# Computed single-residue variants of a minibinder against the chaperone NapD

The target is NapD from Hyphomicrobiales, a small chaperone that binds the signal peptide of the periplasmic nitrate reductase; the chain used here may be one domain of it. The binder is a 75-residue minibinder. No assay supports what follows: the structures and the effects on binding are all model predictions.

Target sequence: MPDTPAIPLAISSAVVSVLPGRLESVAATLSDLPGVEVRAAEGSKIVIILEAPRGETGKQLVEIALLDGVVSANMVFEHIEEV

Starting binder sequence: SPPPSMEENSRQFQELLFKRNPKVRELYEKTGEEVLVAFIDGKYRVFASEEMMKLIKEMPEEDLREVFRELRELQ

Structure prediction before any mutation:
Amino acid sequence: MPDTPAIPLAISSAVVSVLPGRLESVAATLSDLPGVEVRAAEGSKIVIILEAPRGETGKQLVEIALLDGVVSANMVFEHIEEV
Amino acid sequence: SPPPSMEENSRQFQELLFKRNPKVRELYEKTGEEVLVAFIDGKYRVFASEEMMKLIKEMPEEDLREVFRELRELQ
């Protein structure tokens, strides 16, 4: 019994830059999108986690970049401090 | 007291990183790509473009560990 879709899901990080005064409204919109989780939101930047079938993350980012109040949405990589 | 904001963490981390890593500084000067740092679940989490992250991770492990230690001392 497979618990994965026909195309494997990929998990990616992205940073969304927003217009002044739009942090909260854009963060709320992003939180409601399927496959999008907000990890941090402050100032003009929102860090999100994206889940999408492999190969579809670019389309997902384009759609996010077109949202009202968004300046840009770019893939990023994450490094967690090792203690 | 509460940890510094993501904006402050990012600014401080970038300053510390530029001192130690000329390649990271040069990429920032060419592109304006910022390195963002959030404090989540008791650890610093660094977010950057693929190219910038590669340069950061090419640093000697000791040097990167020292950057995080200096950042934490600024708390």
């Amino acid at each position: 019994m497979p618990d994965t879709p026909a195309i494997p899901l990929a998990i990616s990080s992205a940073v969304v830059s927003v217009l002044p005064g739009r942090l909260e409204s854009v963060a709320a919109t992003l939180s409601d999108l399927p496959g999008v989780e907000v990890r941090a939101a402050e100032g003009s930047k929102i860090v999100i986690i994206l889940e999408a079938p492999r190969g579809e993350t670019g389309k997902q980012l384009v759609e996010i970049a077109l949202l009202d109040g968004v300046v840009s949405a770019n893939m990023v990589f994450e490094h967690i401090e090792e203690v | 007291s509460p940890p510094p904001s993501m904006e402050e963490n990012s600014r401080q981390f970038q300053e510390l990183l530029f001192k130690r890593n000329p390649k990271v500084r040069e990429l920032y000067e060419k592109t304006g790509e910022e390195v963002l740092v959030a404090f989540i679940d008791g650890k610093y989490r660094v977010f950057a473009s693929e190219e910038m992250m590669k340069l950061i991770k090419e640093m000697p492990e000791e040097d990167l560990r020292e950057v995080f230690r200096e950042l934490r001392e600024l708390q």

The target site is mostly β-strand. Its central stretch, M75 to V83, alternates nonpolar and polar residues and ends in the acidic pair E81 and E82. Beside it lie S13, V15, R39, A40, E42, K45 and V47. In the starting model, binder strand 2 (K43 to A48) runs along this stretch, with backbone hydrogen bonds from binder Y44, V46 and A48 to target E81, H79 and F77. Binder helices 3 and 4 cover F77, H79 and E81 with M53, L64 and F68, while M6 and L36 reach K45 from the other side. Each variant below carries one mutation and is compared with the baseline, the best design up to that point.

## 1. Y44N

Y44 lies in binder strand 2. Its backbone pairs with that of target E81 and makes a further hydrogen bond to E81, and its ring rests against the same residue. The mutation to asparagine is expected to enhance affinity, so N44 joins the baseline. The backbone bonds and the packing persist, and the model adds a side-chain hydrogen bond to E81; binder R45 also now packs on E78. A compact polar side chain probably suits the acidic E81 better than a large aromatic one.

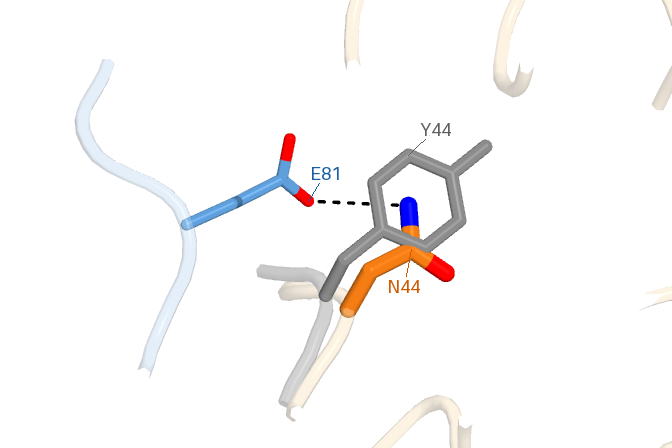
Close-up of Y44N beside target E81, with the old side chain in gray, the new one in orange and the target residue in blue. Throughout, dashed lines are the polar contacts of just the one model drawn; some don't hold up in repeat predictions, and the text doesn't count them.

## 2. R45G

Next along the strand, R45 forms a salt bridge with target E78 and packs on E78 and I80, although it also sits near the like-charged R39. Replacing it with glycine is expected to reduce affinity, and the baseline stands. G45 keeps only marginal contact with H79 and I80, and binder K57 no longer packs on H79. Losing the positive charge opposite E78 is the likeliest cost.

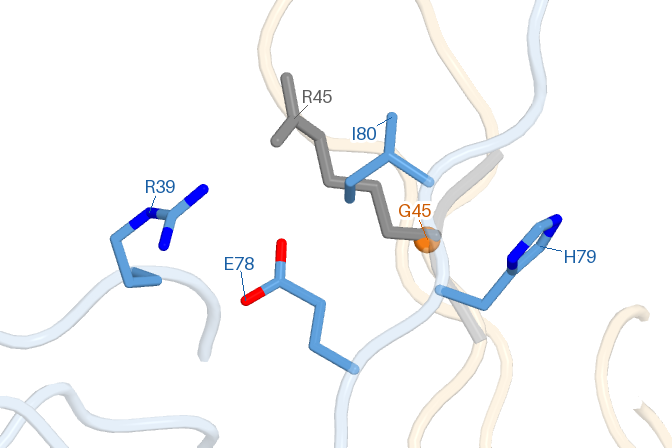
Close-up of R45G with target residues R39, E78, H79 and I80.

## 3. A48V

A48, near the end of strand 2, contributes a backbone-to-backbone hydrogen bond with target F77 and no side-chain contact of note. With valine here, affinity is expected to stay about the same, and the baseline is retained. The backbone bond survives, V48 adds no packing, and K57 loses its contact with H79. The modest increase in size seems to be tolerated without being used.

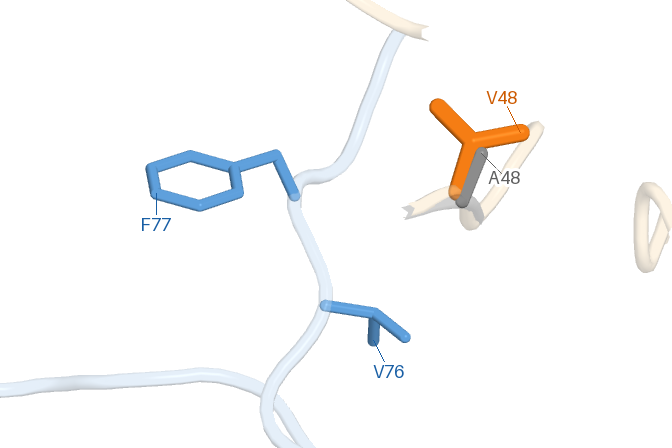
Close-up of A48V with target residues V76 and F77.

## 4. F68Y

On binder helix 4, F68 packs against target H79 and E81. Tyrosine keeps the ring and adds a hydroxyl. Little change in affinity is expected, so phenylalanine stays in the baseline. Y68 preserves both packing contacts and gains a hydrogen bond to H79. The aromatic ring common to both residues may supply most of what this position offers.

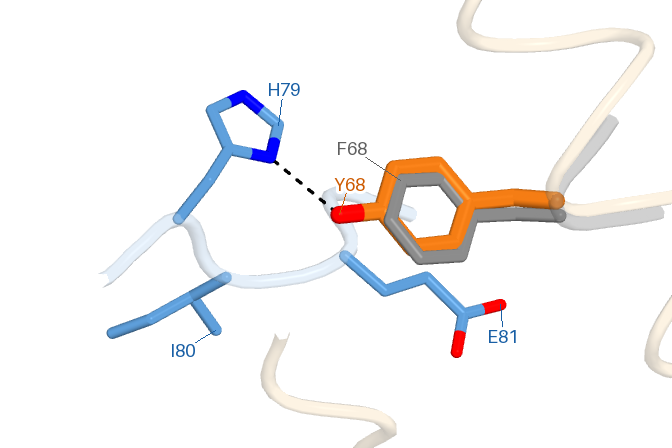
Close-up of F68Y with target residues H79, I80 and E81.

## 5. S49I

S49 occupies the loop after strand 2, at the fringe of target V76 and F77. Isoleucine at this position is expected to reduce affinity strongly, and the mutation is dropped. I49 does pack on F77, but the whole binding pose shifts. N44 loses its side-chain hydrogen bond and its packing on E81, and K57 loses H79. The larger side chain probably does not fit the original arrangement.

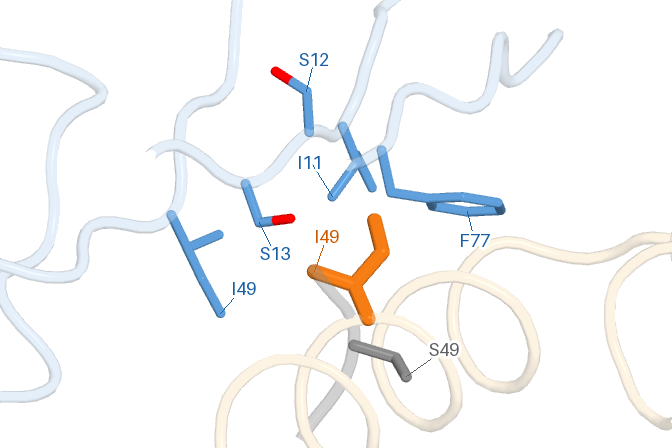
Close-up of S49I, the old binder laid onto the new pose, with target residues I11, S12, S13, I49 and F77.

## 6. K43G

K43 begins the run of strand 2 residues at the interface, and its side chain lies against target I80. Cutting it back to glycine is expected to reduce affinity, leaving the baseline as it was. G43 has no lasting contact with the target, and the salt bridge between binder R65 and target E82 disappears from the model. The missing side-chain packing on I80 is a plausible cause.

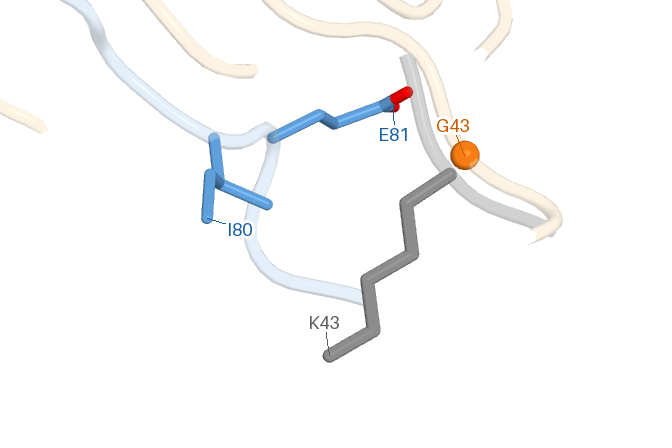
Close-up of K43G with target residues I80 and E81.

## 7. E34R

E34 sits in a binder loop at the margin of the interface, only just within reach of target K45. Arginine reverses its charge. Affinity is expected to be essentially unchanged, and E34 is kept. R34 makes no steady contact with the target. A position this peripheral probably has little influence, whichever charge it carries.

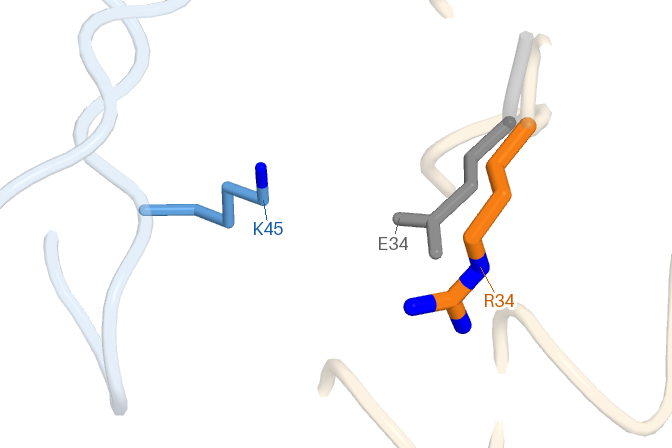
Close-up of E34R with target residue K45.

## 8. A48Y

This variant returns to A48, whose backbone pairs with target F77, and installs a large aromatic side chain. The change is expected to reduce affinity, so alanine remains. Y48 keeps the backbone bond and packs on F77 and H79. Meanwhile binder M53 loses its contacts with E78 and H79, and K57 loses H79. The bulky ring may simply take space that M53 was using.

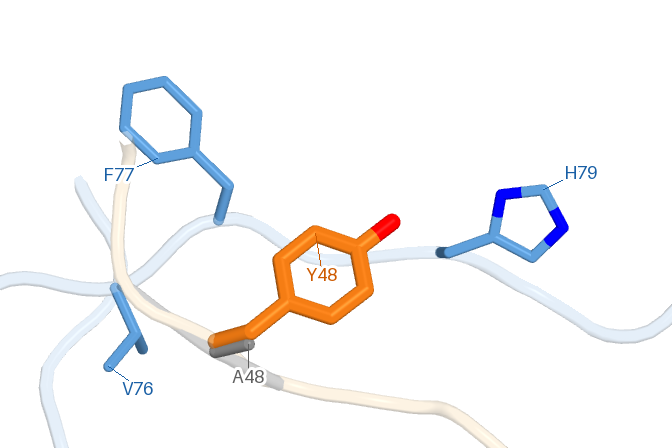
Close-up of A48Y with target residues V76, F77 and H79.

## 9. N44S

In the baseline, N44 holds target E81 through its backbone, a side-chain hydrogen bond and packing. Serine is also polar, but shorter. It is expected to reduce affinity and is not adopted. S44 retains only the backbone-to-backbone bond with E81, and the R65 salt bridge with E82 is lost as well. The shorter side chain probably cannot replace asparagine's contacts.

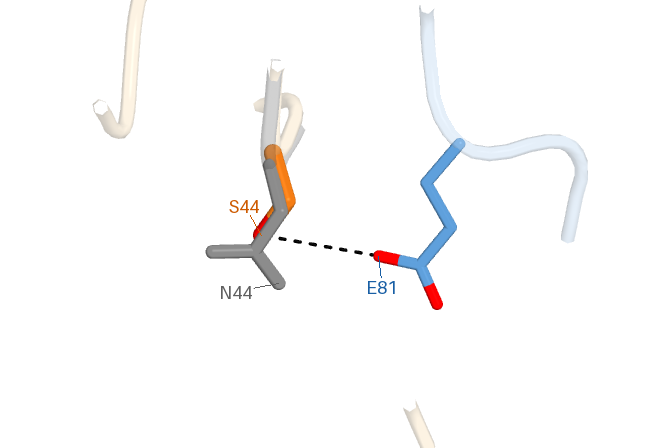
Close-up of N44S with target residue E81.

## 10. M53Q

M53, on binder helix 3, packs on target F77, E78 and H79. Glutamine is of similar length but polar. A large reduction in affinity is expected, and methionine stays. Q53 hydrogen-bonds to the backbone of F77 and still packs on that residue, but its contacts with E78 and H79 go, as do those of K57 and F68 with H79. One new polar bond appears not to repay the lost nonpolar packing.

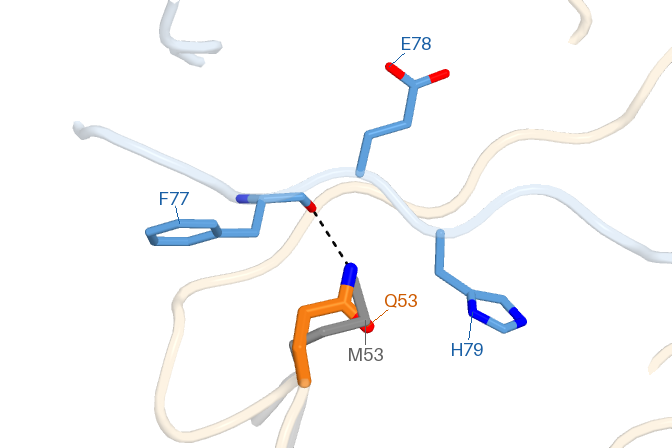
Close-up of M53Q with target residues F77, E78 and H79.

## 11. F47L

F47, in strand 2, packs on target V47, V76 and E78. Leucine is smaller and not aromatic, but still nonpolar. Affinity is expected to hold about level, and the baseline keeps F47. L47 touches the same three residues. Elsewhere, binder D41 gains a salt bridge with R39 and V46 packs on H79, while F68 loses H79. Nonpolar character seems to matter more here than an aromatic ring.

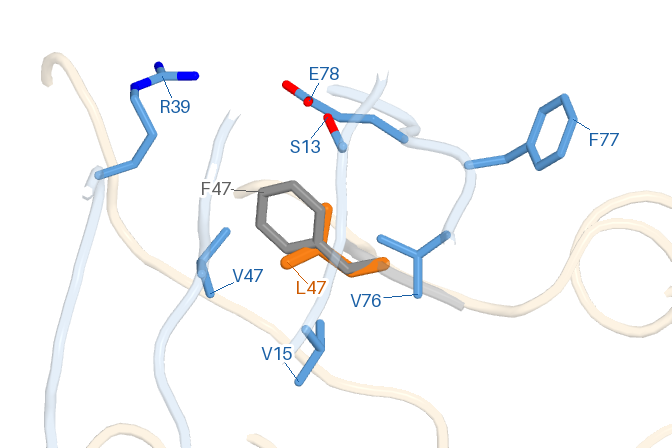
Close-up of F47L with target residues S13, V15, R39, V47, V76, F77 and E78.

## 12. R45Y

Tyrosine now replaces R45, the residue that bridges to target E78 and packs on E78 and I80. The variant is expected to reduce affinity, and arginine is retained. Y45 packs on R39, E78 and I80, so contact is not lacking, but the salt bridge with E78 is gone, along with that between R65 and E82. As with glycine, the absent positive charge is a likely reason.

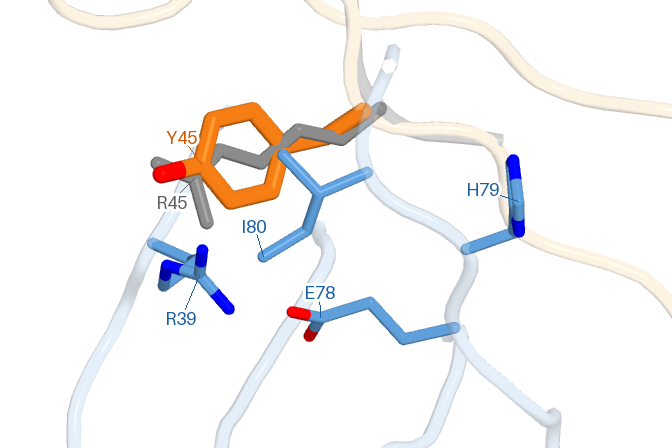
Close-up of R45Y with target residues R39, E78, H79 and I80.

## 13. N44K

Here lysine takes the place of N44, setting a positive charge near the acidic target E81. Even so, the mutation is expected to reduce affinity, and N44 stays. K44 keeps the backbone-to-backbone bond but loses the other hydrogen bonds and the packing, and the model shows no salt bridge in their place. Opposite charge alone does not seem to make up for asparagine's closer contacts.

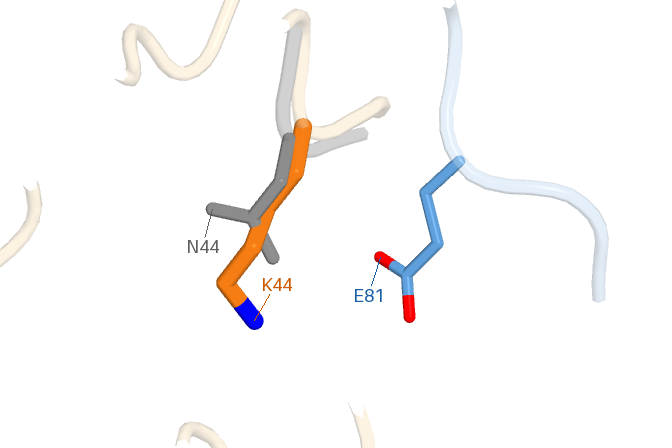
Close-up of N44K with target residue E81.

## 14. A48E

Glutamate at A48 places a negative charge near target V76 and F77. Affinity is expected to fall sharply, and the baseline is unchanged. The backbone bond with F77 remains and K43 gains packing on E81, but R65 loses its salt bridge with E82. E48 itself makes no new contact; a charged side chain is probably poorly suited to these nonpolar neighbors.

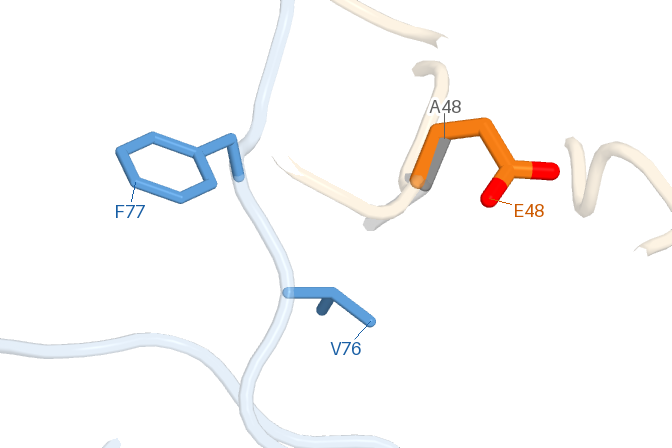
Close-up of A48E with target residues V76 and F77.

## 15. A48I

Isoleucine gives A48 a larger nonpolar side chain. It is expected to reduce affinity, and alanine is kept once more. The backbone bond with target F77 persists without added side-chain packing. K43 gains contact with E81, whereas K57 loses H79 and R65 loses E82. Size is the probable difficulty, since the smaller valine is predicted to be neutral.

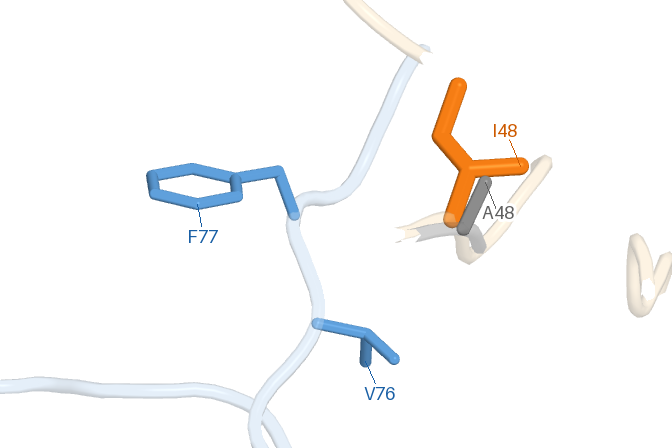
Close-up of A48I with target residues V76 and F77.

## 16. F47R

Arginine at F47 exchanges a nonpolar ring for a long, charged side chain beside target V47, V76 and E78. It is expected to reduce affinity strongly, so F47 remains. R47 still packs on all three residues and even forms a salt bridge with E78; V46 gains contact with H79, while binder I40 loses R39 and R65 loses E82. The likely penalty is placing charge against the two valines.

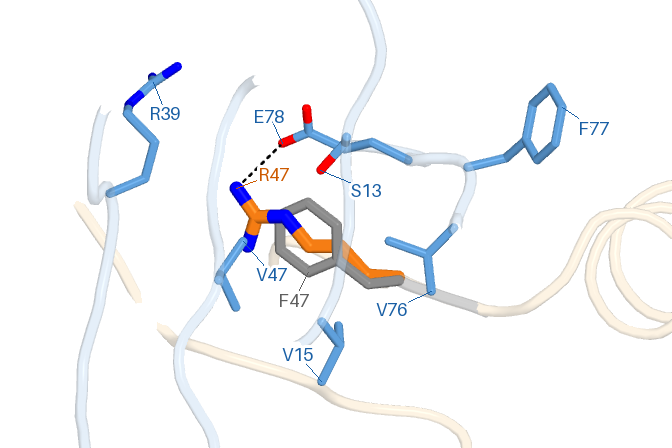
Close-up of F47R with target residues S13, V15, R39, V47, V76, F77 and E78.

## 17. V46A

V46 pairs backbone to backbone with target H79 at the middle of strand 2, and its side chain makes no listed contact. Trimming it to alanine is expected to enhance affinity, and A46 enters the baseline beside N44. The backbone bond is the same before and after, and no other contact changes, so the contacts do not explain the gain.

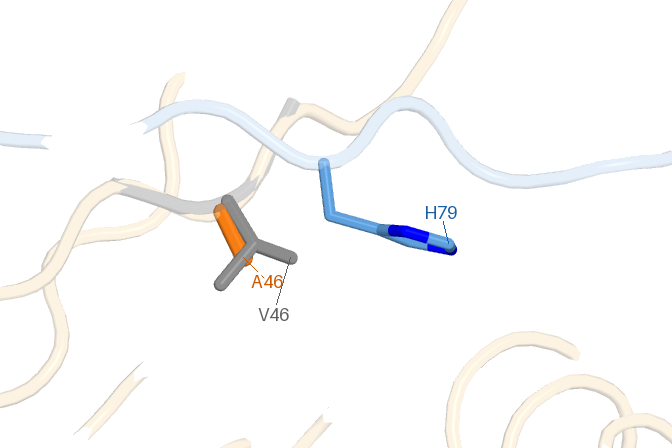
Close-up of V46A with target residue H79.

## 18. S5G

S5 lies in a loop near the binder's N-terminus, at the edge of target E42. Glycine is expected to reduce affinity, and S5 is kept. G5 stays just as marginal to E42, and K43 gains packing on E81. The contacts offer no reason for the decline; glycine's added flexibility is one possibility.

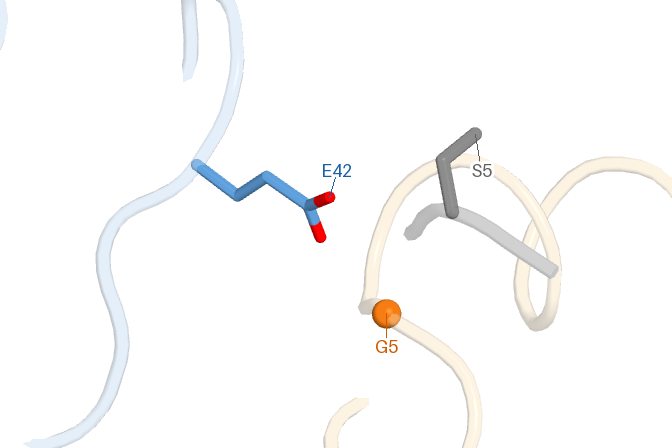
Close-up of S5G with target residue E42.

## The final design

The best design carries Y44N and V46A, and together they are expected to enhance affinity greatly over the starting binder.

Final binder sequence: SPPPSMEENSRQFQELLFKRNPKVRELYEKTGEEVLVAFIDGKNRAFASEEMMKLIKEMPEEDLREVFRELRELQ

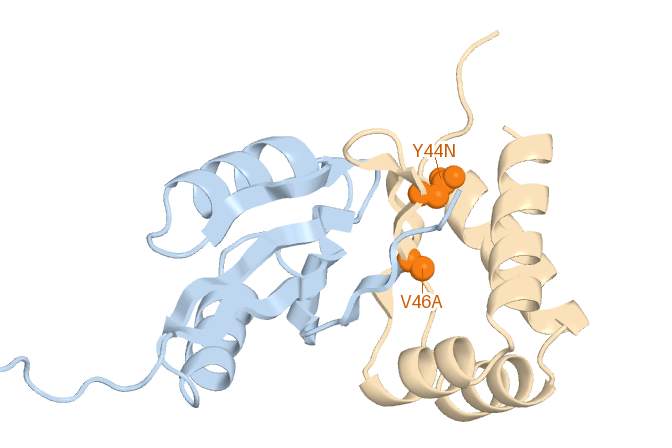
The whole final complex, with the target in pale blue, the binder in pale orange and the side chains that differ from the start shown as orange spheres.

## What this target wants from a binder

The predictions favor a binder strand paired with the target's F77 to E81 stretch, its side chains matched to each neighbor. Opposite E81, position 44 favors asparagine: tyrosine, serine and lysine all rank lower, so neither bulk nor positive charge is enough. Position 45 favors arginine, which can pair with E78; tyrosine packs there but is still predicted to be weaker. Position 43 favors lysine over glycine, the only alternative tried.

Position 47 needs a nonpolar side chain, with phenylalanine and leucine about equal and arginine much poorer despite its salt bridge. M53 should likewise stay nonpolar over F77 and H79, while position 68 accepts either phenylalanine or tyrosine. Position 48 should be small: alanine and valine are similar, and larger or charged residues are predicted to cost affinity. Alanine is also preferred at position 46, for reasons the contacts leave open.

Bulk at S49 is best avoided, since it disturbs the pose, and S5 is better left alone than changed to glycine. The salt bridge between R65 and E82 vanishes in several of the weaker variants, but never in isolation, so its own worth remains uncertain.